Student: The target is the cellobiose-specific IIB component of a PTS sugar uptake system from Erysipelotrichales. Its site combines loops with neighbouring helices, and the binder is an antibody Fv.

Target: MNILLVCACGASTSILVEAMKNALTESEADWFIEAKSIQEVKESVGKYDVILMAPQIRYQRKMLEEIAAPYDIRVLDIDSVAYGTCNGEKILNSVRSL

Starting design: VH: EVQLVESGAEVKKPGSSVKVSCKASGYTFTDSYMHWVRQAPGQGLEWMGGIDPDRGTLYYAQKFQGRVTITADESTSTAYMELSSLRSEDTAVYYCARLLGSDDPDGHVWGQGTTVTVSS VL: QSALTQPASVSGSLGQSVTISCTGTSSDIGAYGYVSWYQQHPGKAPNLMIYENKRPSGVSNRFSGSKSGNTASLTISGLQAEDEADYYCSSVTIEGLIVFGGGTKLTVL

How should I read the results?

Tutor: Structures and binding effects alike are a prediction model's plausible guesses, not measurements. H: and L: mark the binder's heavy and light chains, each numbered sequentially, and target residues have no prefix.

Student: What does H:G107E do in CDR-H3, where the glycine has no steady target contact?

Tutor: It gives a better predicted binder, which becomes the running best. The glutamate has no steady partner either, so contacts don't explain the gain.

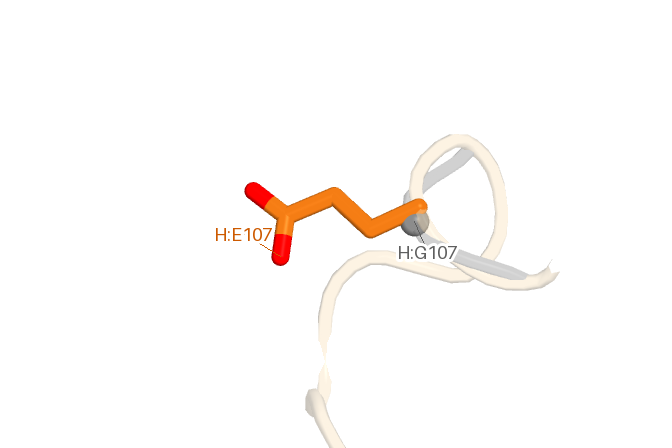
H:G107E, with the old residue gray and the new orange; target residues, blue in close-ups, are too distant to appear. Only one of the repeated predictions is pictured each time, with dashes for its possible hydrogen bonds; the text counts only contacts that most of the models share.

Student: L:I94 in CDR-L3 grazes P55, Q56, Y83 and G84. What about L:I94F?

Tutor: That variant is a poorer predicted binder, so isoleucine stays. The phenylalanine rests against Y83 and G84, but its rigid ring may suit this surface less well than a smaller, branched side chain.

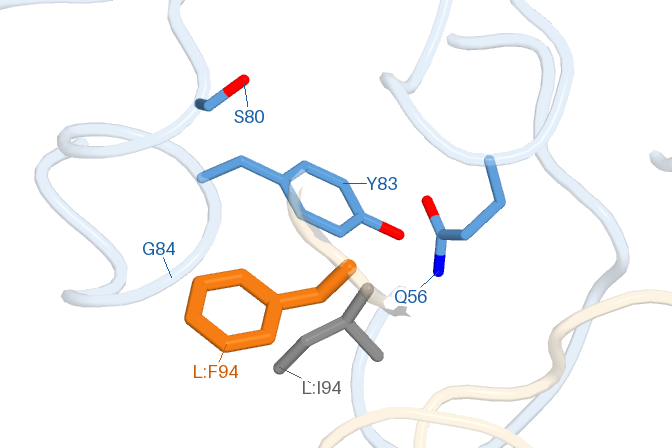
L:I94F beside target Q56, S80, Y83 and G84.

Student: And L:Y51T? This framework tyrosine hydrogen-bonds to Q60.

Tutor: Predicted binding is poorer. Threonine makes no lasting contact, probably because its hydroxyl cannot reach as far. H:D103 picks up a hydrogen bond to Q60, but H:L100 loses its packing against Y59.

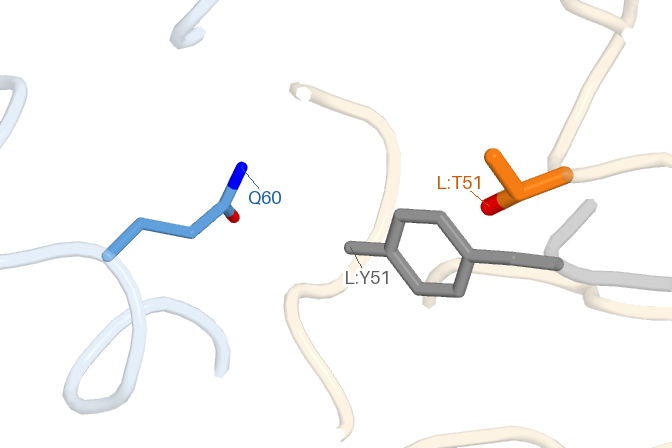
L:Y51T with target Q60.

Student: L:T93 in CDR-L3 only brushes Q56. How does L:T93Y fare?

Tutor: It is a far poorer predicted binder. The antibody cannot be placed reliably on the target, leaving no new contacts to interpret. Perhaps the bulky ring disturbs the loop's shape.

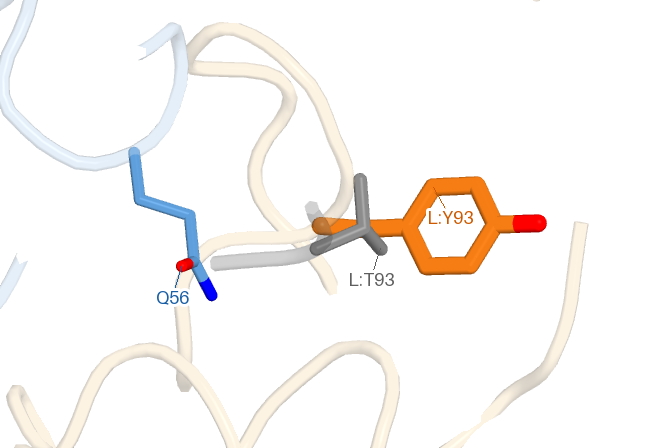
L:T93Y overlaid on the earlier pose, with target Q56.

Student: Suppose H:D54N, H:R55N, H:L99Y and L:G33F come together. What do the old residues touch?

Tutor: In CDR-H2, H:D54 forms salt bridges with R61 and K62 while lying near the like-charged E65. H:R55 pairs with E65 and D77 and lies against the like-charged R61. H:L99 in CDR-H3 grazes Y59, and L:G33 in CDR-L1 grazes Q56.

The combination makes a far poorer predicted binder, with no dependable binding arrangement. Removing paired charges or adding bulky rings could be responsible, but this variant cannot single out a substitution.

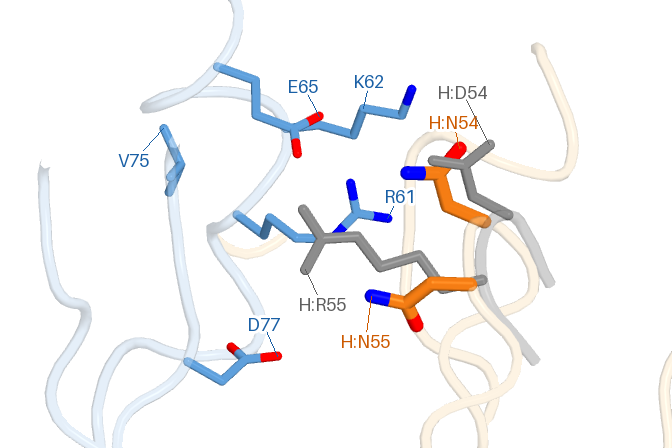
H:D54N and H:R55N overlaid on the earlier pose, with target R61, K62, E65, V75 and D77.

Student: H:L100 in CDR-H3 sits against Y59. What happens with H:L100P?

Tutor: A poorer predicted binder results. Proline has no steady contact, and packing is also lost between H:D54 and K62 and between L:Y34 and I57. It likely removes hydrophobic cover from Y59 and may constrain the loop unfavorably.

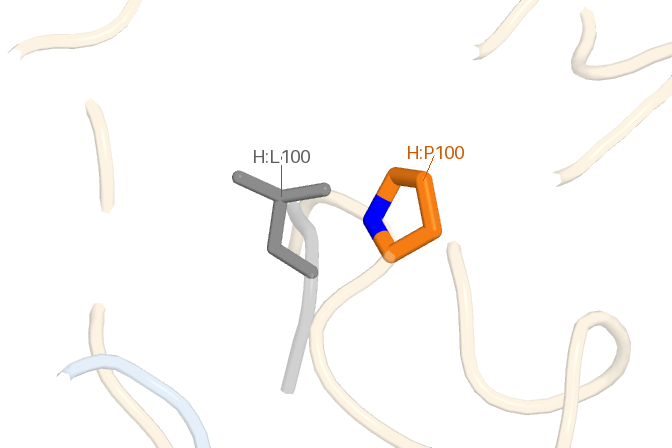
H:L100P, with no target residue near enough to draw.

Student: What about L:Y32G in CDR-L1, where the tyrosine lies against C9 and G10?

Tutor: This is a better predicted binder and is carried forward. Glycine only skims A8, G10 and Q56, but neighbouring L:A31 gains a backbone-to-backbone hydrogen bond with G10. H:Y33 also gains packing against R58, while H:D54 loses its packing against K62. Removing the ring plausibly lets the backbones approach each other.

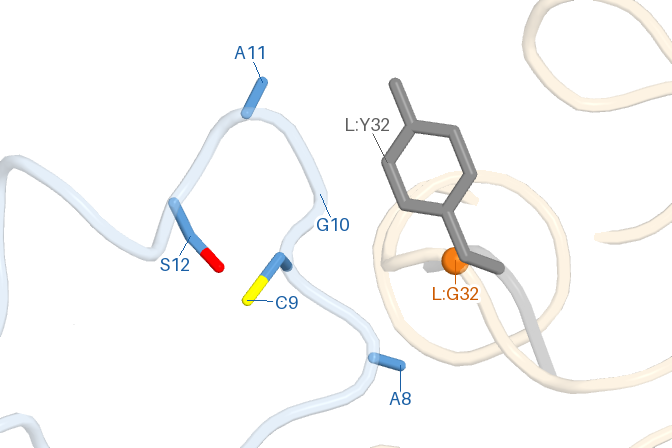
L:Y32G with target A8, C9, G10, A11 and S12.

Student: Another variant combines H:Y33W, H:G101Q, L:E95L and L:L97E. Where do those sit?

Tutor: H:Y33 in CDR-H1 rests against R58 and Y59, and H:G101 in CDR-H3 brushes Y59. In CDR-L3, L:E95 makes backbone hydrogen bonds to R58 and S80, while L:L97 grazes R58 and Y59.

Together they yield a better predicted binder, and all four join the running best. H:W33 keeps the same partners, and L:L95 retains the backbone bonds while adding packing against S80. H:Q101 skims Y59, Q60 and M63, and L:E97 has no steady contact. The added packing may help, but no substitution can take the credit alone.

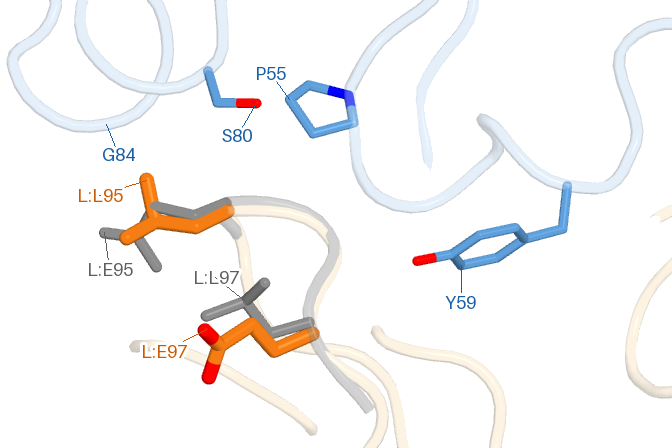
L:E95L and L:L97E with target P55, Y59, S80 and G84.

Student: L:Y34 in CDR-L1 leans on I57. Does L:Y34K change anything?

Tutor: Predicted binding is about the same, and tyrosine is kept. Lysine finds no steady partner, and Q60 trades its hydrogen bond with L:Y51 for one with H:D103. The I57 contact may be dispensable, or the rearrangement may compensate.

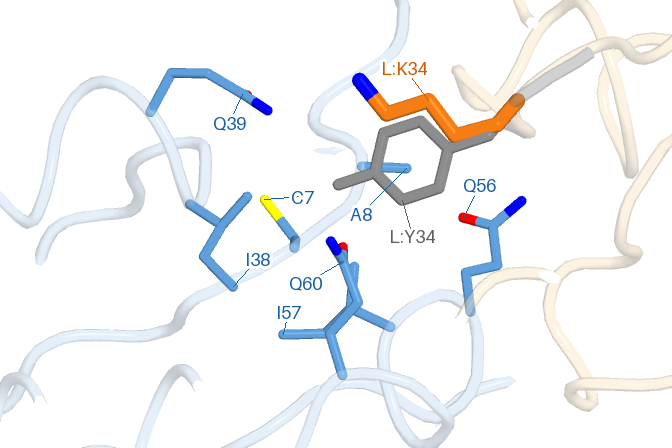
L:Y34K with nearby target residues, including Q56, I57 and Q60.

Student: And L:A31G, at the CDR-L1 alanine whose backbone bonds to G10?

Tutor: That makes a poorer predicted binder. Glycine merely brushes G10 and Q56, although L:Y34 gains packing against A8. Alanine's methyl group probably limits flexibility and keeps the backbone aligned, so a side chain can matter even for a backbone bond.

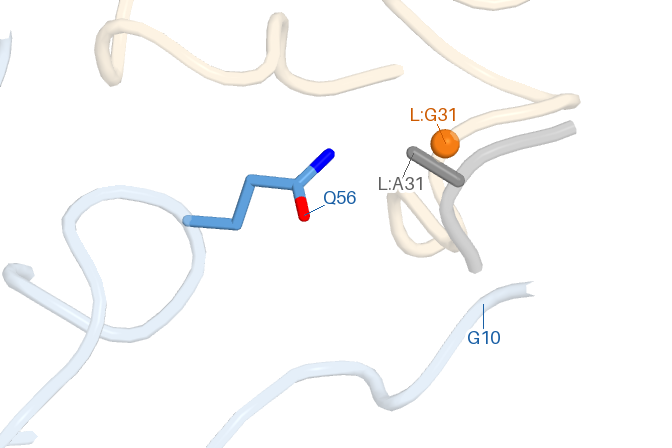
L:A31G beside target G10 and Q56.

Student: What does H:L99Y do alone, given that the leucine only grazes Y59?

Tutor: The variant is a poorer predicted binder. Tyrosine hydrogen-bonds to K62, H:Q101 and L:V92 gain packing against Y59, and L:A31 gains a backbone bond to Q56. However, H:D52 and H:D54 lose their salt bridges to R61, and H:W33 loses its packing against R58. The ring seems to shift the interface at a net cost.

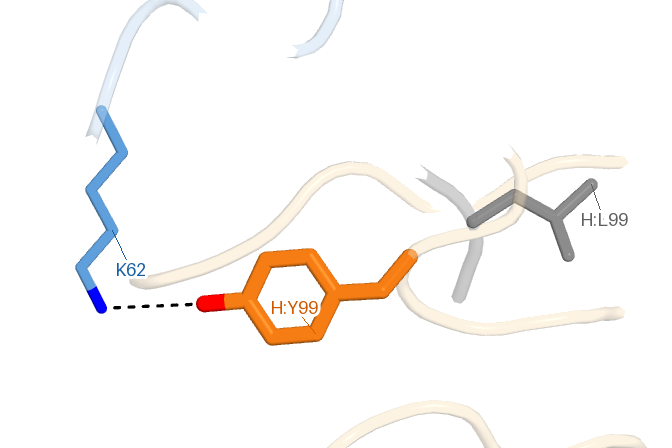
H:L99Y with target K62.

Student: How about H:D54S, where the aspartate pairs with R61 and K62?

Tutor: It is a comparable predicted binder, so the running best stands. Serine has no lasting contact, and the salt bridge from H:R55 to E65 also disappears. These charge pairs may contribute little overall, perhaps because water competes for them.

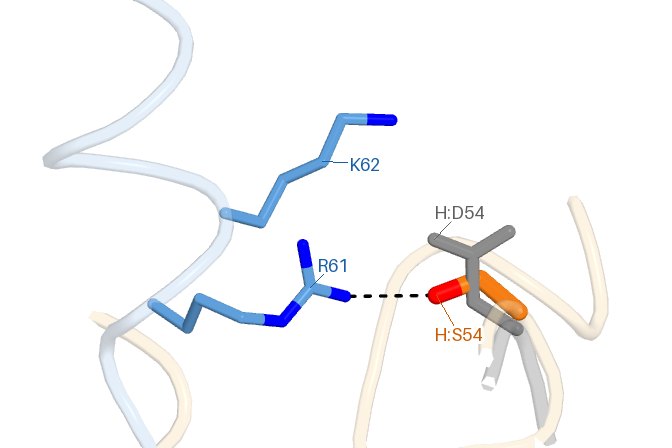
H:D54S with target R61 and K62.

Student: L:G32 lightly touches A8, G10 and Q56. What follows from L:G32V?

Tutor: Binding is predicted to be poorer. Valine presses against Q56, and L:V92 loses its backbone hydrogen bond to that residue. H:D54 gains packing against R61 and H:R55 bonds to the V75 backbone, apparently without compensating. Since glycine also outperforms tyrosine here, the position seems to need minimal bulk or glycine's backbone freedom.

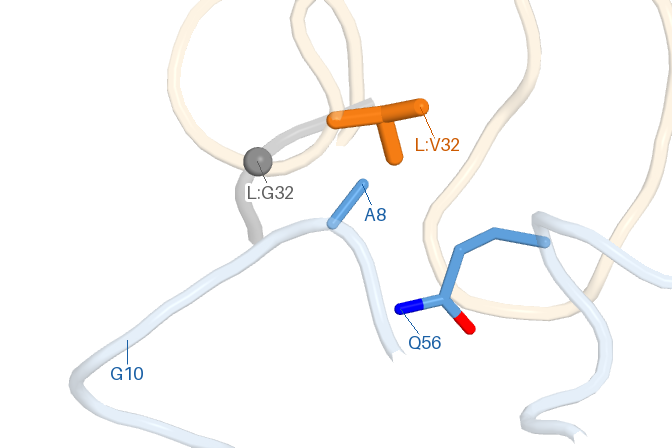
L:G32V with target A8, G10 and Q56.

Student: And H:W33F, where tryptophan lies against R58 and Y59?

Tutor: Predicted binding hardly changes, and tryptophan stays. Phenylalanine keeps only the Y59 packing, suggesting that a smaller aromatic ring suffices.

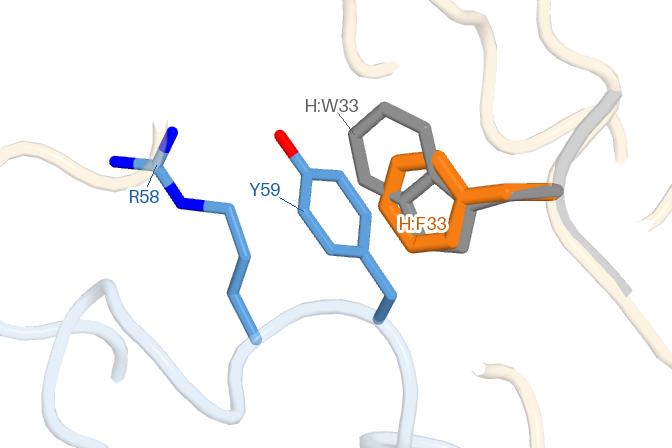
H:W33F with target R58 and Y59.

Student: What about L:D28A, L:V92S, L:I94F and L:L95W together?

Tutor: L:D28 in CDR-L1 brushes Q56, while L:V92 in CDR-L3 meets Q56 through packing and a backbone bond. L:I94 rests on Y83, and L:L95 lies against S80, with backbone bonds to R58 and S80.

This is a far poorer predicted binder. L:A28 still brushes Q56, and L:S92 keeps the bond but loses the packing. L:F94 contacts S12, Y83 and G84, while L:W95 lies against S80 and G84 without the backbone bonds. New hydrogen bonds link H:W33 to the R58 backbone and the L:S27 backbone to Q56. The larger rings may displace CDR-L3. L:I94F is unfavorable alone in an earlier design, but its share here is unknown.

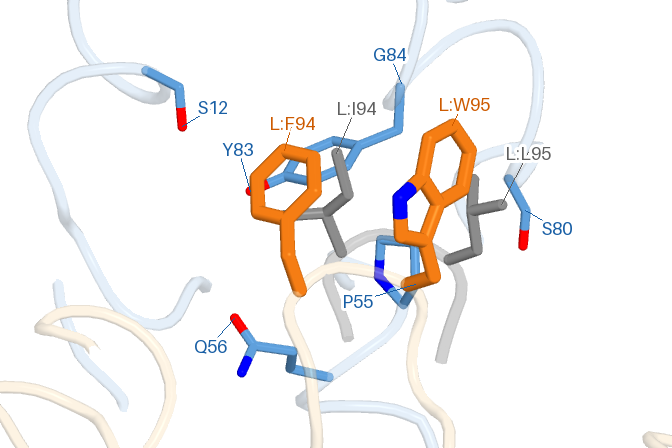
L:I94F and L:L95W with target S12, P55, Q56, S80, Y83 and G84.

Student: Which design comes out best overall?

Tutor: The one carrying H:Y33W, H:G101Q, H:G107E, L:Y32G, L:E95L and L:L97E. It is a far better predicted binder than the start, with moderate confidence in its modelled interface.

Final design: VH: EVQLVESGAEVKKPGSSVKVSCKASGYTFTDSWMHWVRQAPGQGLEWMGGIDPDRGTLYYAQKFQGRVTITADESTSTAYMELSSLRSEDTAVYYCARLLQSDDPDEHVWGQGTTVTVSS VL: QSALTQPASVSGSLGQSVTISCTGTSSDIGAGGYVSWYQQHPGKAPNLMIYENKRPSGVSNRFSGSKSGNTASLTISGLQAEDEADYYCSSVTILGEIVFGGGTKLTVL

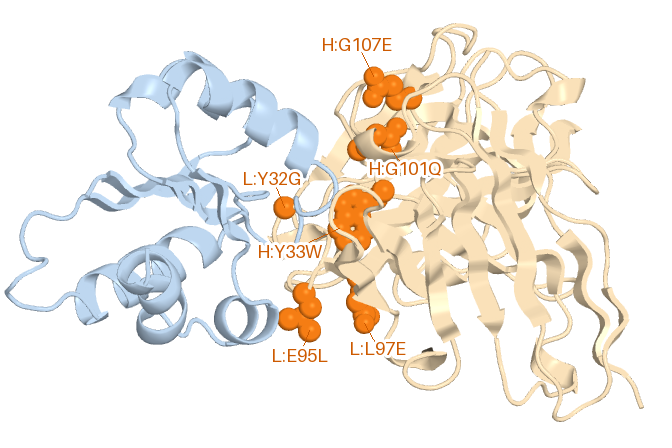
The final complex, with the target pale blue, the binder pale orange and side chains that differ from the start as orange spheres.

Student: So what does this target want from a binder?

Tutor: The predictions favor aromatic and hydrophobic cover around R58 and Y59, from a ring at H:33 and leucine at H:100, supported by H:H35, H:Y59 and L:I98. They favor a tyrosine at L:51 that reaches Q60, and alanine at L:31 beside glycine at L:32 for a close backbone approach to G10.

In CDR-L3, they favor aliphatic side chains at L:92, L:94 and L:95, with the loop's backbone bonds to Q56, R58, Y59 and S80 intact, although only L:94 is varied alone. The CDR-H2 charges complement R61, K62 and E65, but H:D54 appears replaceable, as does L:Y34 in CDR-L1.

They disfavor large rings at L:93, L:94 and H:99, proline at H:100, glycine at L:31 and added bulk at L:32, even where the substitution brings new contacts.